# Reshaping a Nanobody Against a PTS EIIA Type-4 Domain

A lysine, set in a loop beside a glutamate and a leucine, was the landmark of this site on a PTS EIIA type-4 domain-containing protein from Bacteria candidate phyla. The site also included a neighboring strand and helices bearing acidic and hydrophobic side chains. All structures and binding outcomes described here were computed, not measured.

Target: MIYGIFTGHSNFALNAVESVEKIIGVQDNYSIVSNKELSSEDIFKTFQDILTENVKELHVFIFIDFYGSSISLPSMRIKQMYDSKVTLVFGYNMPMLLDFFIHRDKKNPLELQSKLIEVGRMGIR

Starting nanobody: QLQLVESGGGLVQAGGSMRLSCAASKNIYHYYRGWHRQAPGKQRELVAKIIVDRTDYADSVKGRFTISRDNTKNTVYLQMNSLKVEDTAVYYCAAWYDSIEDAYWGQGTQVTVSS

Folding the sequences together gives this model.
């Protein structure tokens, strides 16, 4: 199962996912994480809790609003600890999120990652 | 859309205790969560708020009310002890990033404290 964690400043992540759900319907198997008043350790613990609270076999995509944000270091740390269970995606947009929710059950994590990057870039014209 | 659903309200005698719960429809982390209340004919007022480990309370409820959260259940709680008749109100759960004016609100739950 492929799970999504959507992170960002302000309401960026929440509004992006709500916009997707308005287009393709309510989705499940994802979480929203704001960076409001967080230390790197707080963000890391939040990711770890999400990964460990699910007893089912998971692969988690973590979407970070931009590279170099305060979320980048704890995300890389969680990737290092849970390597094969985590994929990081920096700099997401609406075409990428639409493709994620539509295709996450049809592709393995490597295929999905490559597809999302392509779709995200092609969505910028 | 993010939906918040309150539960646990009802009728209680003065001096009693009650626990309110607010479940969120999405797993949201590191937003402000809080409880507001509105008595008949009065404006809605903040009762308690929490973000991460920080809590804040209205003076009228300090020492009697406790806000807490359980992120595994996407739920915030309001434990209300030593209830007074003036605590009678509709209690609303809220979630917001920065400004309460842009908050998501629950439908409210009635708390009635009888003498």
């Amino acid at each position: 199962m492929i799970y999504g964690i959507f992170t960002g400043h302000s309401n960026f992540a929440l509004n992006a996912v709500e916009s997707v759900e308005k287009i393709i319907g309510v989705q499940d198997n994802y979480s929203i994480v704001s960076n409001k008043e967080l230390s790197s350790e707080d963000i890391f613990k939040t990711f770890q809790d999400i990964l460990t609270e699910n007893v089912k076999e998971l692969h988690v995509f973590i979407f970070i609003d931009f590279y170099g944000s305060s979320i980048s270091l704890p995300s890389m740390r969680i990737k290092q600890m849970y390597d094969s269970k985590v994929t990081l995606v920096f700099g997401y947009n609406m075409p990428m999120l639409l493709d994620f929710f539509i295709h996450r059950d049809k592709k393995n994590p490597l295929e999905l990652q490559s597809k999302l990057i392509e779709v995200g870039r092609m969505g910028i014209r | 859309q993010l939906q918040l659903v309150e539960s646990g309200g009802g009728l209680v005698q003065a001096g009693g205790s009650m626990r309110l719960s607010c479940a969120a429809s999405k797993n949201i982390y590191h937003y402000y969560r809080g409880w507001h209340r509105q008595a008949p004919g009065k404006q809605r007022e903040l009762v308690a708020k929490i973000i991460v480990d920080r809590t804040d309370y209205a003076d009228s409820v300090k020492g009697r009310f406790t806000i807490s959260r359980d992120n595994t259940k996407n739920t915030v709680y309001l434990q209300m002890n030593s209830l007074k008749v003036e605590d009678t109100a509709v209690y609303y759960c809220a979630a917001w990033y920065d400004s309460i004016e842009d908050a998501y609100w629950g439908q409210g739950t009635q708390v009635t404290v009888s003498s």

Numbering ran sequentially along each chain, without an antibody scheme. In the starting model, the binder's CDR1 lay along the target strand from Ser31 to Ser34, while CDR2 and CDR3 met the loop carrying the landmark, Lys36. Each round was compared with the incumbent, the best design up to that point.

## Round 1: Y29V

The Y29V replacement ranked far lower than the starting design. Binder Tyr29, in CDR1, had rested against target Ser31, Val33, Thr46 and Ile50 while its backbone paired with Ile32 and Ser34. The variant had no reliable modelled placement. Valine suits strands, but it was probably too short to reach the helix.

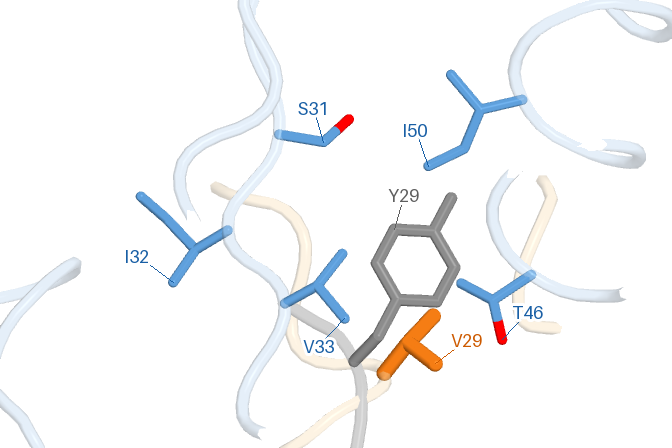
Y29V overlaid on the earlier pose near target Val33, Thr46 and Ile50, with the old side chain gray, the new one orange and target residues blue. These views use one predicted model apiece and draw its polar contacts as dashes; the text goes by what most predictions agree on, which may be fewer bonds.

## Round 2: Y32N/Y97L

Predicted binding was much weaker with Y32N/Y97L. Binder Tyr32 had touched target Lys36 and hydrogen-bonded to Glu37, while binder Tyr97, in CDR3, had met Ser10, Ser34 and Lys36. No convincing complex formed without these rings, and the cost could not be divided between the replacements.

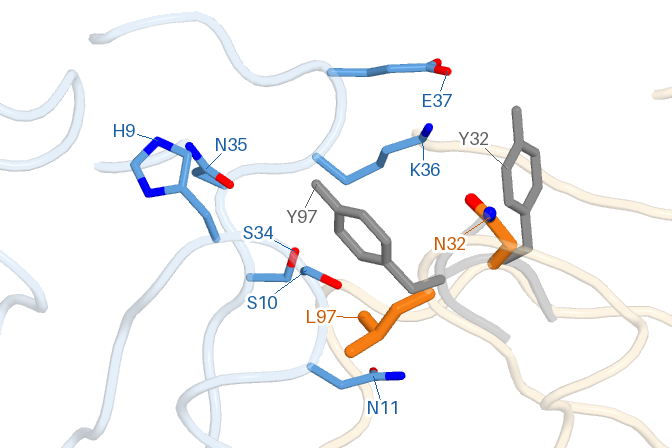
Y32N/Y97L overlaid on the earlier pose near target Ser10, Lys36 and Glu37.

## Round 3: I28L/Y31W

The CDR1 pair I28L/Y31W was predicted to bind far worse. Binder Ile28 had leaned on target Ile32, and binder Tyr31 had hydrogen-bonded to Asn11 while contacting Leu14 and Ser34. The new arrangement was uncertain. Tryptophan's bulk and missing hydroxyl offered one possible explanation, and leucine's different branching another.

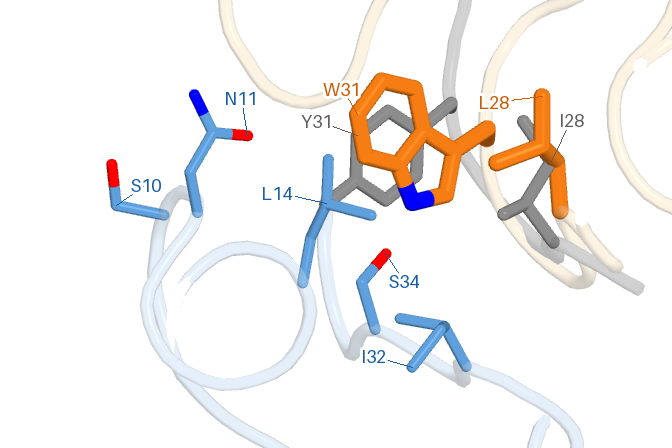
I28L/Y31W beside target Asn11, Leu14, Ile32 and Ser34.

## Round 4: H30K

H30K had a strongly negative predicted effect. Binder His30, in CDR1, had sat against target Leu38 and hydrogen-bonded to Thr46. The lysine variant could not be placed with confidence, perhaps because a long, charged side chain fitted poorly into this partly hydrophobic space.

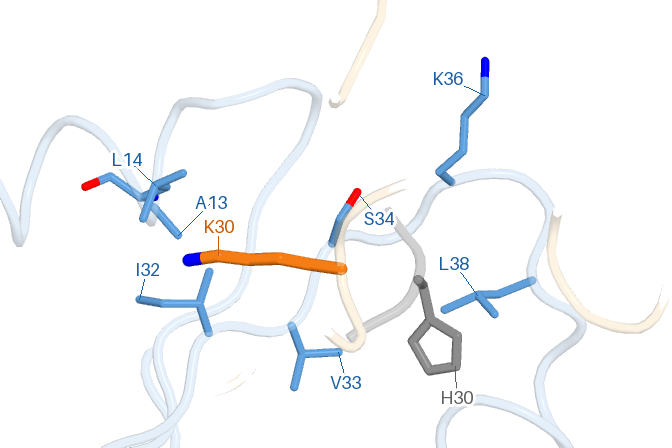
H30K overlaid on the earlier pose near target Val33, Ser34 and Leu38.

## Round 5: Y29S

With Y29S, the design ranked far lower. Serine kept a hydroxyl at binder position 29 but lacked the ring that had covered target Val33 and Ile50. No dependable binding mode emerged, suggesting that a small polar group could not stand in for tyrosine.

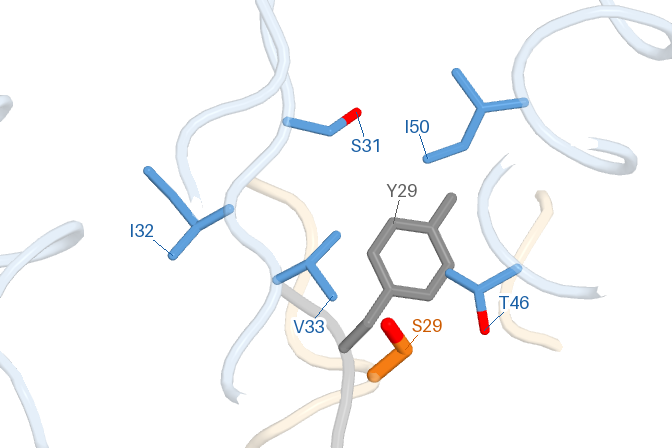
Y29S overlaid on the earlier pose near target Val33, Thr46 and Ile50.

## Round 6: V52L/R54S

V52L/R54S, in CDR2, ranked higher and became the incumbent. Binder Leu52 kept valine's hydrophobic contact with target Leu38, whereas Ser54 gave up arginine's salt bridge to Glu37 and found no lasting partner. Elsewhere, binder Tyr29 gained a hydrogen bond to target Asn54, Tyr31 settled against Asn11, and Tyr97 traded its hydrogen bond to Ser10 for a backbone bond to Lys36. The salt bridge was evidently dispensable here, although neither replacement could be credited alone.

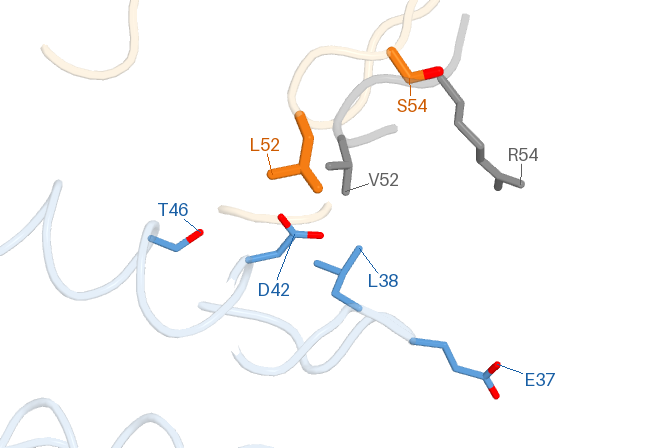
V52L/R54S beside target Glu37, Leu38 and Asp42.

## Round 7: Y29V

Repeated on the new incumbent, Y29V again made predicted binding much weaker. Binder Tyr29 now had the hydrogen bond to target Asn54 to lose, along with its packing across strand and helix. The complex again became uncertain, so the altered CDR2 had not compensated for the missing ring.

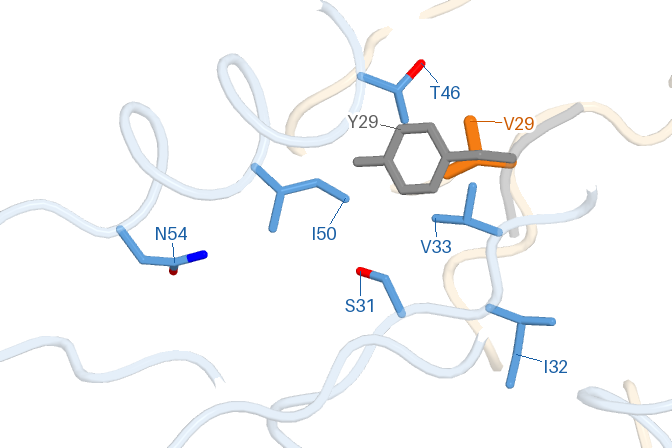
Y29V beside target Val33, Thr46, Ile50 and Asn54.

## Round 8: Y29A/H30N

The predicted effect of Y29A/H30N was strongly negative. Alanine removed the binder's Tyr29 ring, and asparagine replaced a histidine that now contacted target Ser34, Leu38, Ile43 and Thr46. No trustworthy placement remained. Earlier rounds suggested that losing tyrosine could have been enough, though asparagine might have contributed.

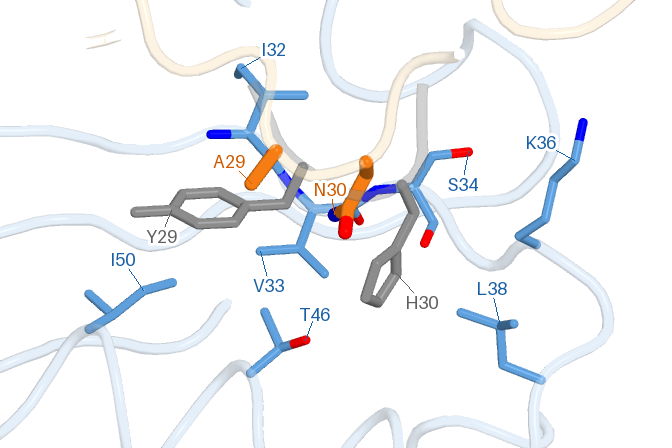
Y29A/H30N overlaid on the earlier pose near target Ser34, Leu38, Thr46 and Ile50.

## Round 9: K26R/H30N

K26R/H30N ranked far lower than the incumbent. In CDR1, binder Arg26 preserved lysine's salt bridge to target Glu21 and hydrogen bond to target Tyr30, but lay against that tyrosine instead of Leu14 and Glu18. Binder Asn30 retained Ser34 and Leu38 while losing Ile43 and Thr46. Either loss of helix contact might have mattered, and a new contact between binder Leu52 and target Asp42 did not make up the difference.

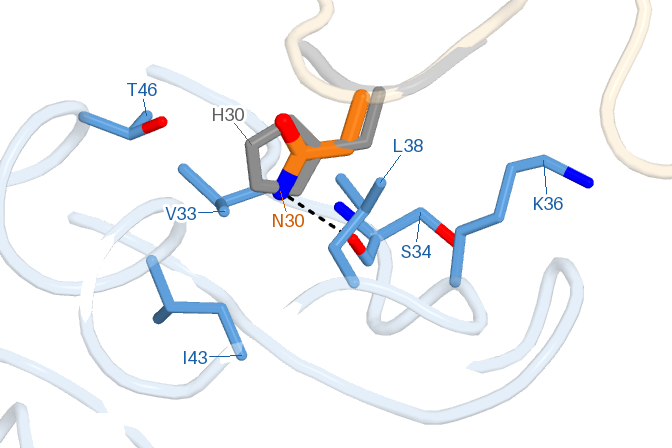
H30N beside target Ser34, Leu38, Ile43 and Thr46.

## Round 10: Y97A

Y97A was predicted to bind better and was carried forward. Binder Ala97 still touched target Ser10 and kept the backbone hydrogen bond to Lys36, although the ring's packing against Ser34 and Lys36 disappeared. Binder Asp98 gained a hydrogen bond to Ser10, His30 reached Val33 and Leu52 reached Asp42, while Tyr31 lost its packing against Asn11. A smaller side chain may have let the surrounding loops seat more comfortably.

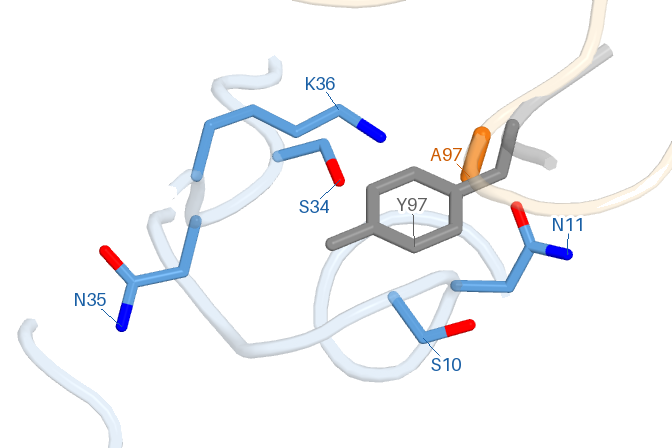
Y97A beside target Ser10, Ser34 and Lys36.

## Round 11: I28F/A97Q

Predicted binding became far weaker with I28F/A97Q. Binder Ile28 had only grazed target Ile32, and Ala97 had fitted beside Ser10. Both replacements added bulk, so crowding was plausible, but the model was too uncertain to show it. Position 97 had also accommodated tyrosine, which argued against size alone as the explanation there.

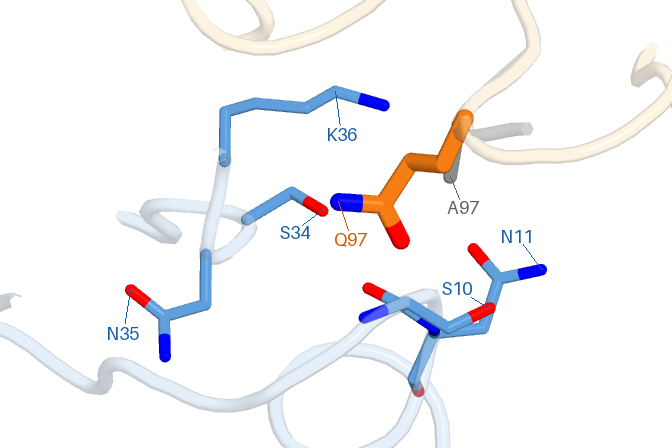
A97Q overlaid on the earlier pose near target Ser10, Asn11 and Lys36.

## Round 12: H30G/Y104I

H30G/Y104I had a positive predicted effect and gave the next incumbent. Binder Gly30 only brushed target Ser34 and Leu38, surrendering histidine's packing and hydrogen bonds. In CDR3, Ile104 made slighter contact with target Leu14 than tyrosine had. Binder Tyr32 and Ile51 gained packing against Glu37, while Tyr31 lost Leu14 and Ala97 lost its bond to Lys36. These contacts did not readily explain the improvement. Glycine may have relaxed the CDR1 backbone, but its effect was not isolated.

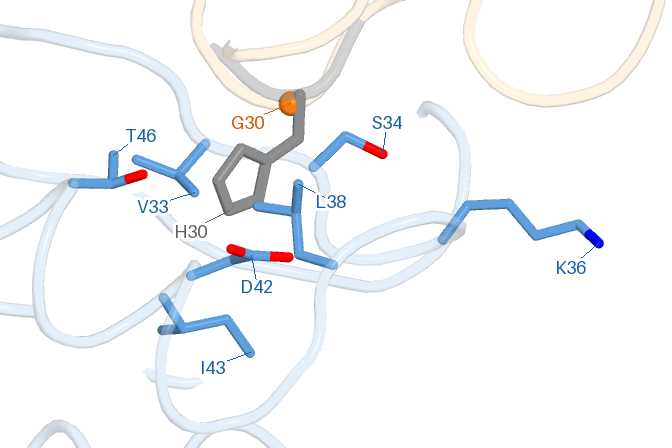
H30G beside target Ser34, Leu38, Ile43 and Thr46.

## Round 13: Y32D

Y32D left predicted binding essentially unchanged, and the incumbent stayed. Binder Asp32 exchanged tyrosine's contact with target Glu37 for a salt bridge to Lys36. Binder Asp98 gained a backbone hydrogen bond to that lysine, while Ile51 lost Glu37. The charge pair may have just offset the lost packing and the cost of shedding water.

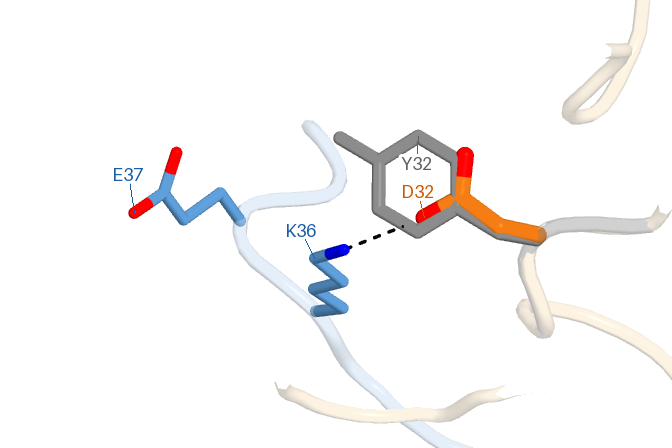
Y32D beside target Lys36 and Glu37.

## Round 14: K26F/Y29E

The K26F/Y29E variant was predicted to bind much worse. Phenylalanine could not reproduce binder Lys26's salt bridge to target Glu21, and glutamate put a charge where Tyr29 had met hydrophobic Val33 and Ile50. Either mismatch might have explained why no credible complex was found.

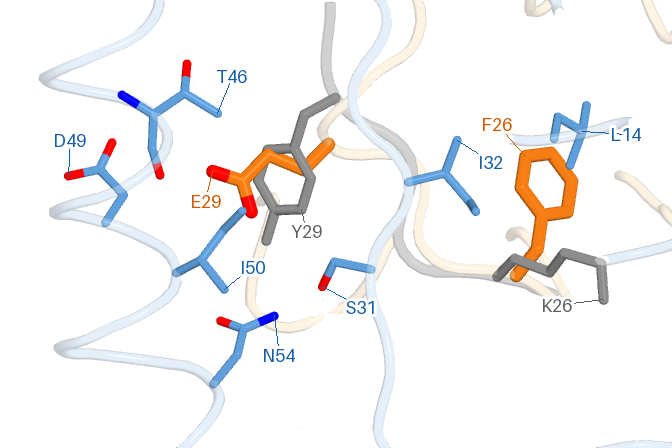
K26F/Y29E overlaid on the earlier pose near target Leu14, Thr46, Ile50 and Asn54.

## Round 15: K26R/G30S

With K26R/G30S, the design ranked far lower. Binder Arg26 again kept its polar partners but shifted its packing from target Leu14 and Glu18 to target Tyr30. Binder Ser30 touched Ser34, Tyr29 gained a hydrogen bond to Glu53, Tyr32 moved from Glu37 to Lys36, and Ile51 lost Glu37. The echo of round 9 cast suspicion on arginine, although position 30 had changed both times.

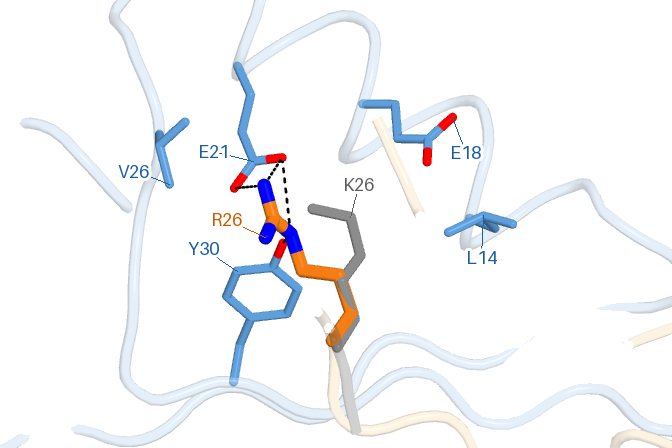
K26R beside target Leu14, Glu18, Glu21 and Tyr30.

## Round 16: Y29K/Y32R

Y29K/Y32R weakened predicted binding greatly. Lysine lacked the flat surface that binder Tyr29 had presented to target Val33 and Ile50. Binder Arg32 might have paired with Glu37, its predecessor's partner, but also risked repulsion from Lys36. Without a reliable structure, these possibilities stayed unresolved.

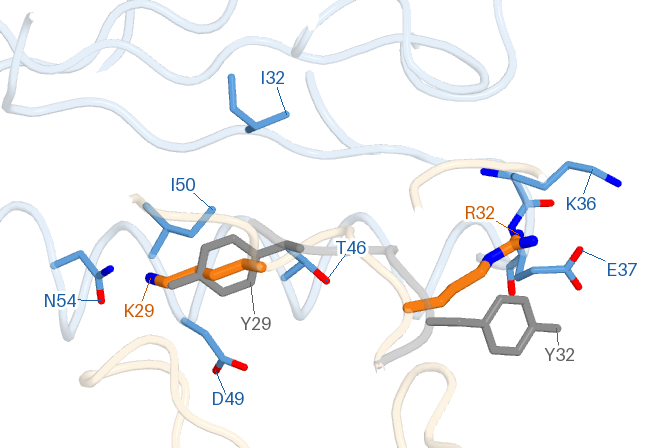
Y29K/Y32R overlaid on the earlier pose near target Lys36, Glu37 and Ile50.

## Round 17: G30Q/Y31T

For G30Q/Y31T, the predicted effect was sharply negative. Glutamine added a long side chain where binder Gly30 had skimmed target Ser34 and Leu38. Threonine was probably too short to reproduce binder Tyr31's hydrogen bond to Asn11. The binding mode was unclear, and neither replacement could be blamed alone.

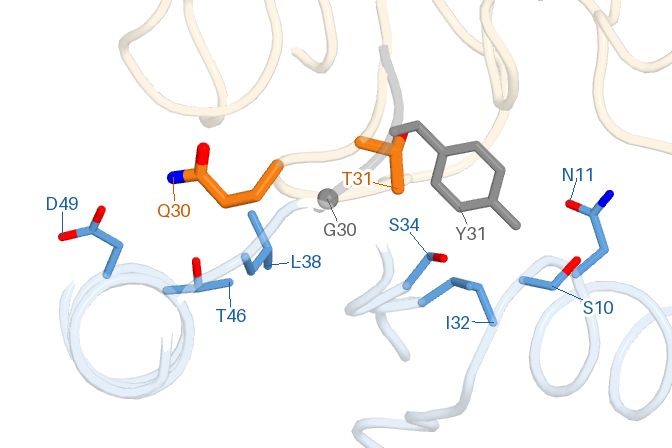
G30Q/Y31T overlaid on the earlier pose near target Asn11, Ser34 and Leu38.

## The final design: H30G/V52L/R54S/Y97A/Y104I

The incumbent from round 12 was the best overall. It ranked far higher than the start, and its interface was predicted with confidence.

Final nanobody: QLQLVESGGGLVQAGGSMRLSCAASKNIYGYYRGWHRQAPGKQRELVAKIILDSTDYADSVKGRFTISRDNTKNTVYLQMNSLKVEDTAVYYCAAWADSIEDAIWGQGTQVTVSS

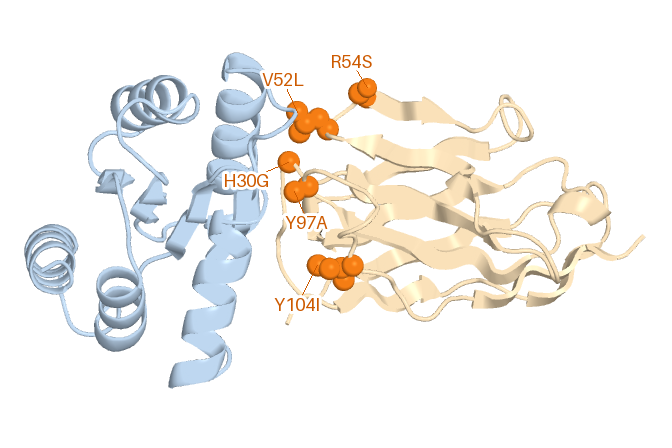
The final complex, with the target pale blue, the binder pale orange and side chains that differ from the start as orange spheres.

## What the target wanted from a binder

The predictions favored a CDR1 paired with the target strand through the backbones of binder Asn27 and Tyr29. Tyrosine at position 29 was the clearest side-chain preference, with its ring spanning strand and helix, and every variant lacking it ranked far lower. Binder Lys26, facing target Glu21, and Tyr31, facing Asn11, also appeared worth keeping, although that evidence came only from paired replacements.

Around this core, the predictions favored alanine at binder position 97, beside target Ser10. They also favored two pairs: hydrophobic Leu52 against target Leu38 together with small Ser54, and Gly30 together with Ile104. Binder position 32 accepted either tyrosine or aspartate beside the Lys36 loop.

The changes to avoid were small or charged residues at position 29 and lysine at position 30, with arginine at position 26 also suspect. Extra contacts and salt bridges did not guarantee stronger predicted binding. The favored binder kept its CDR1 anchors and carried less bulk at several positions around them.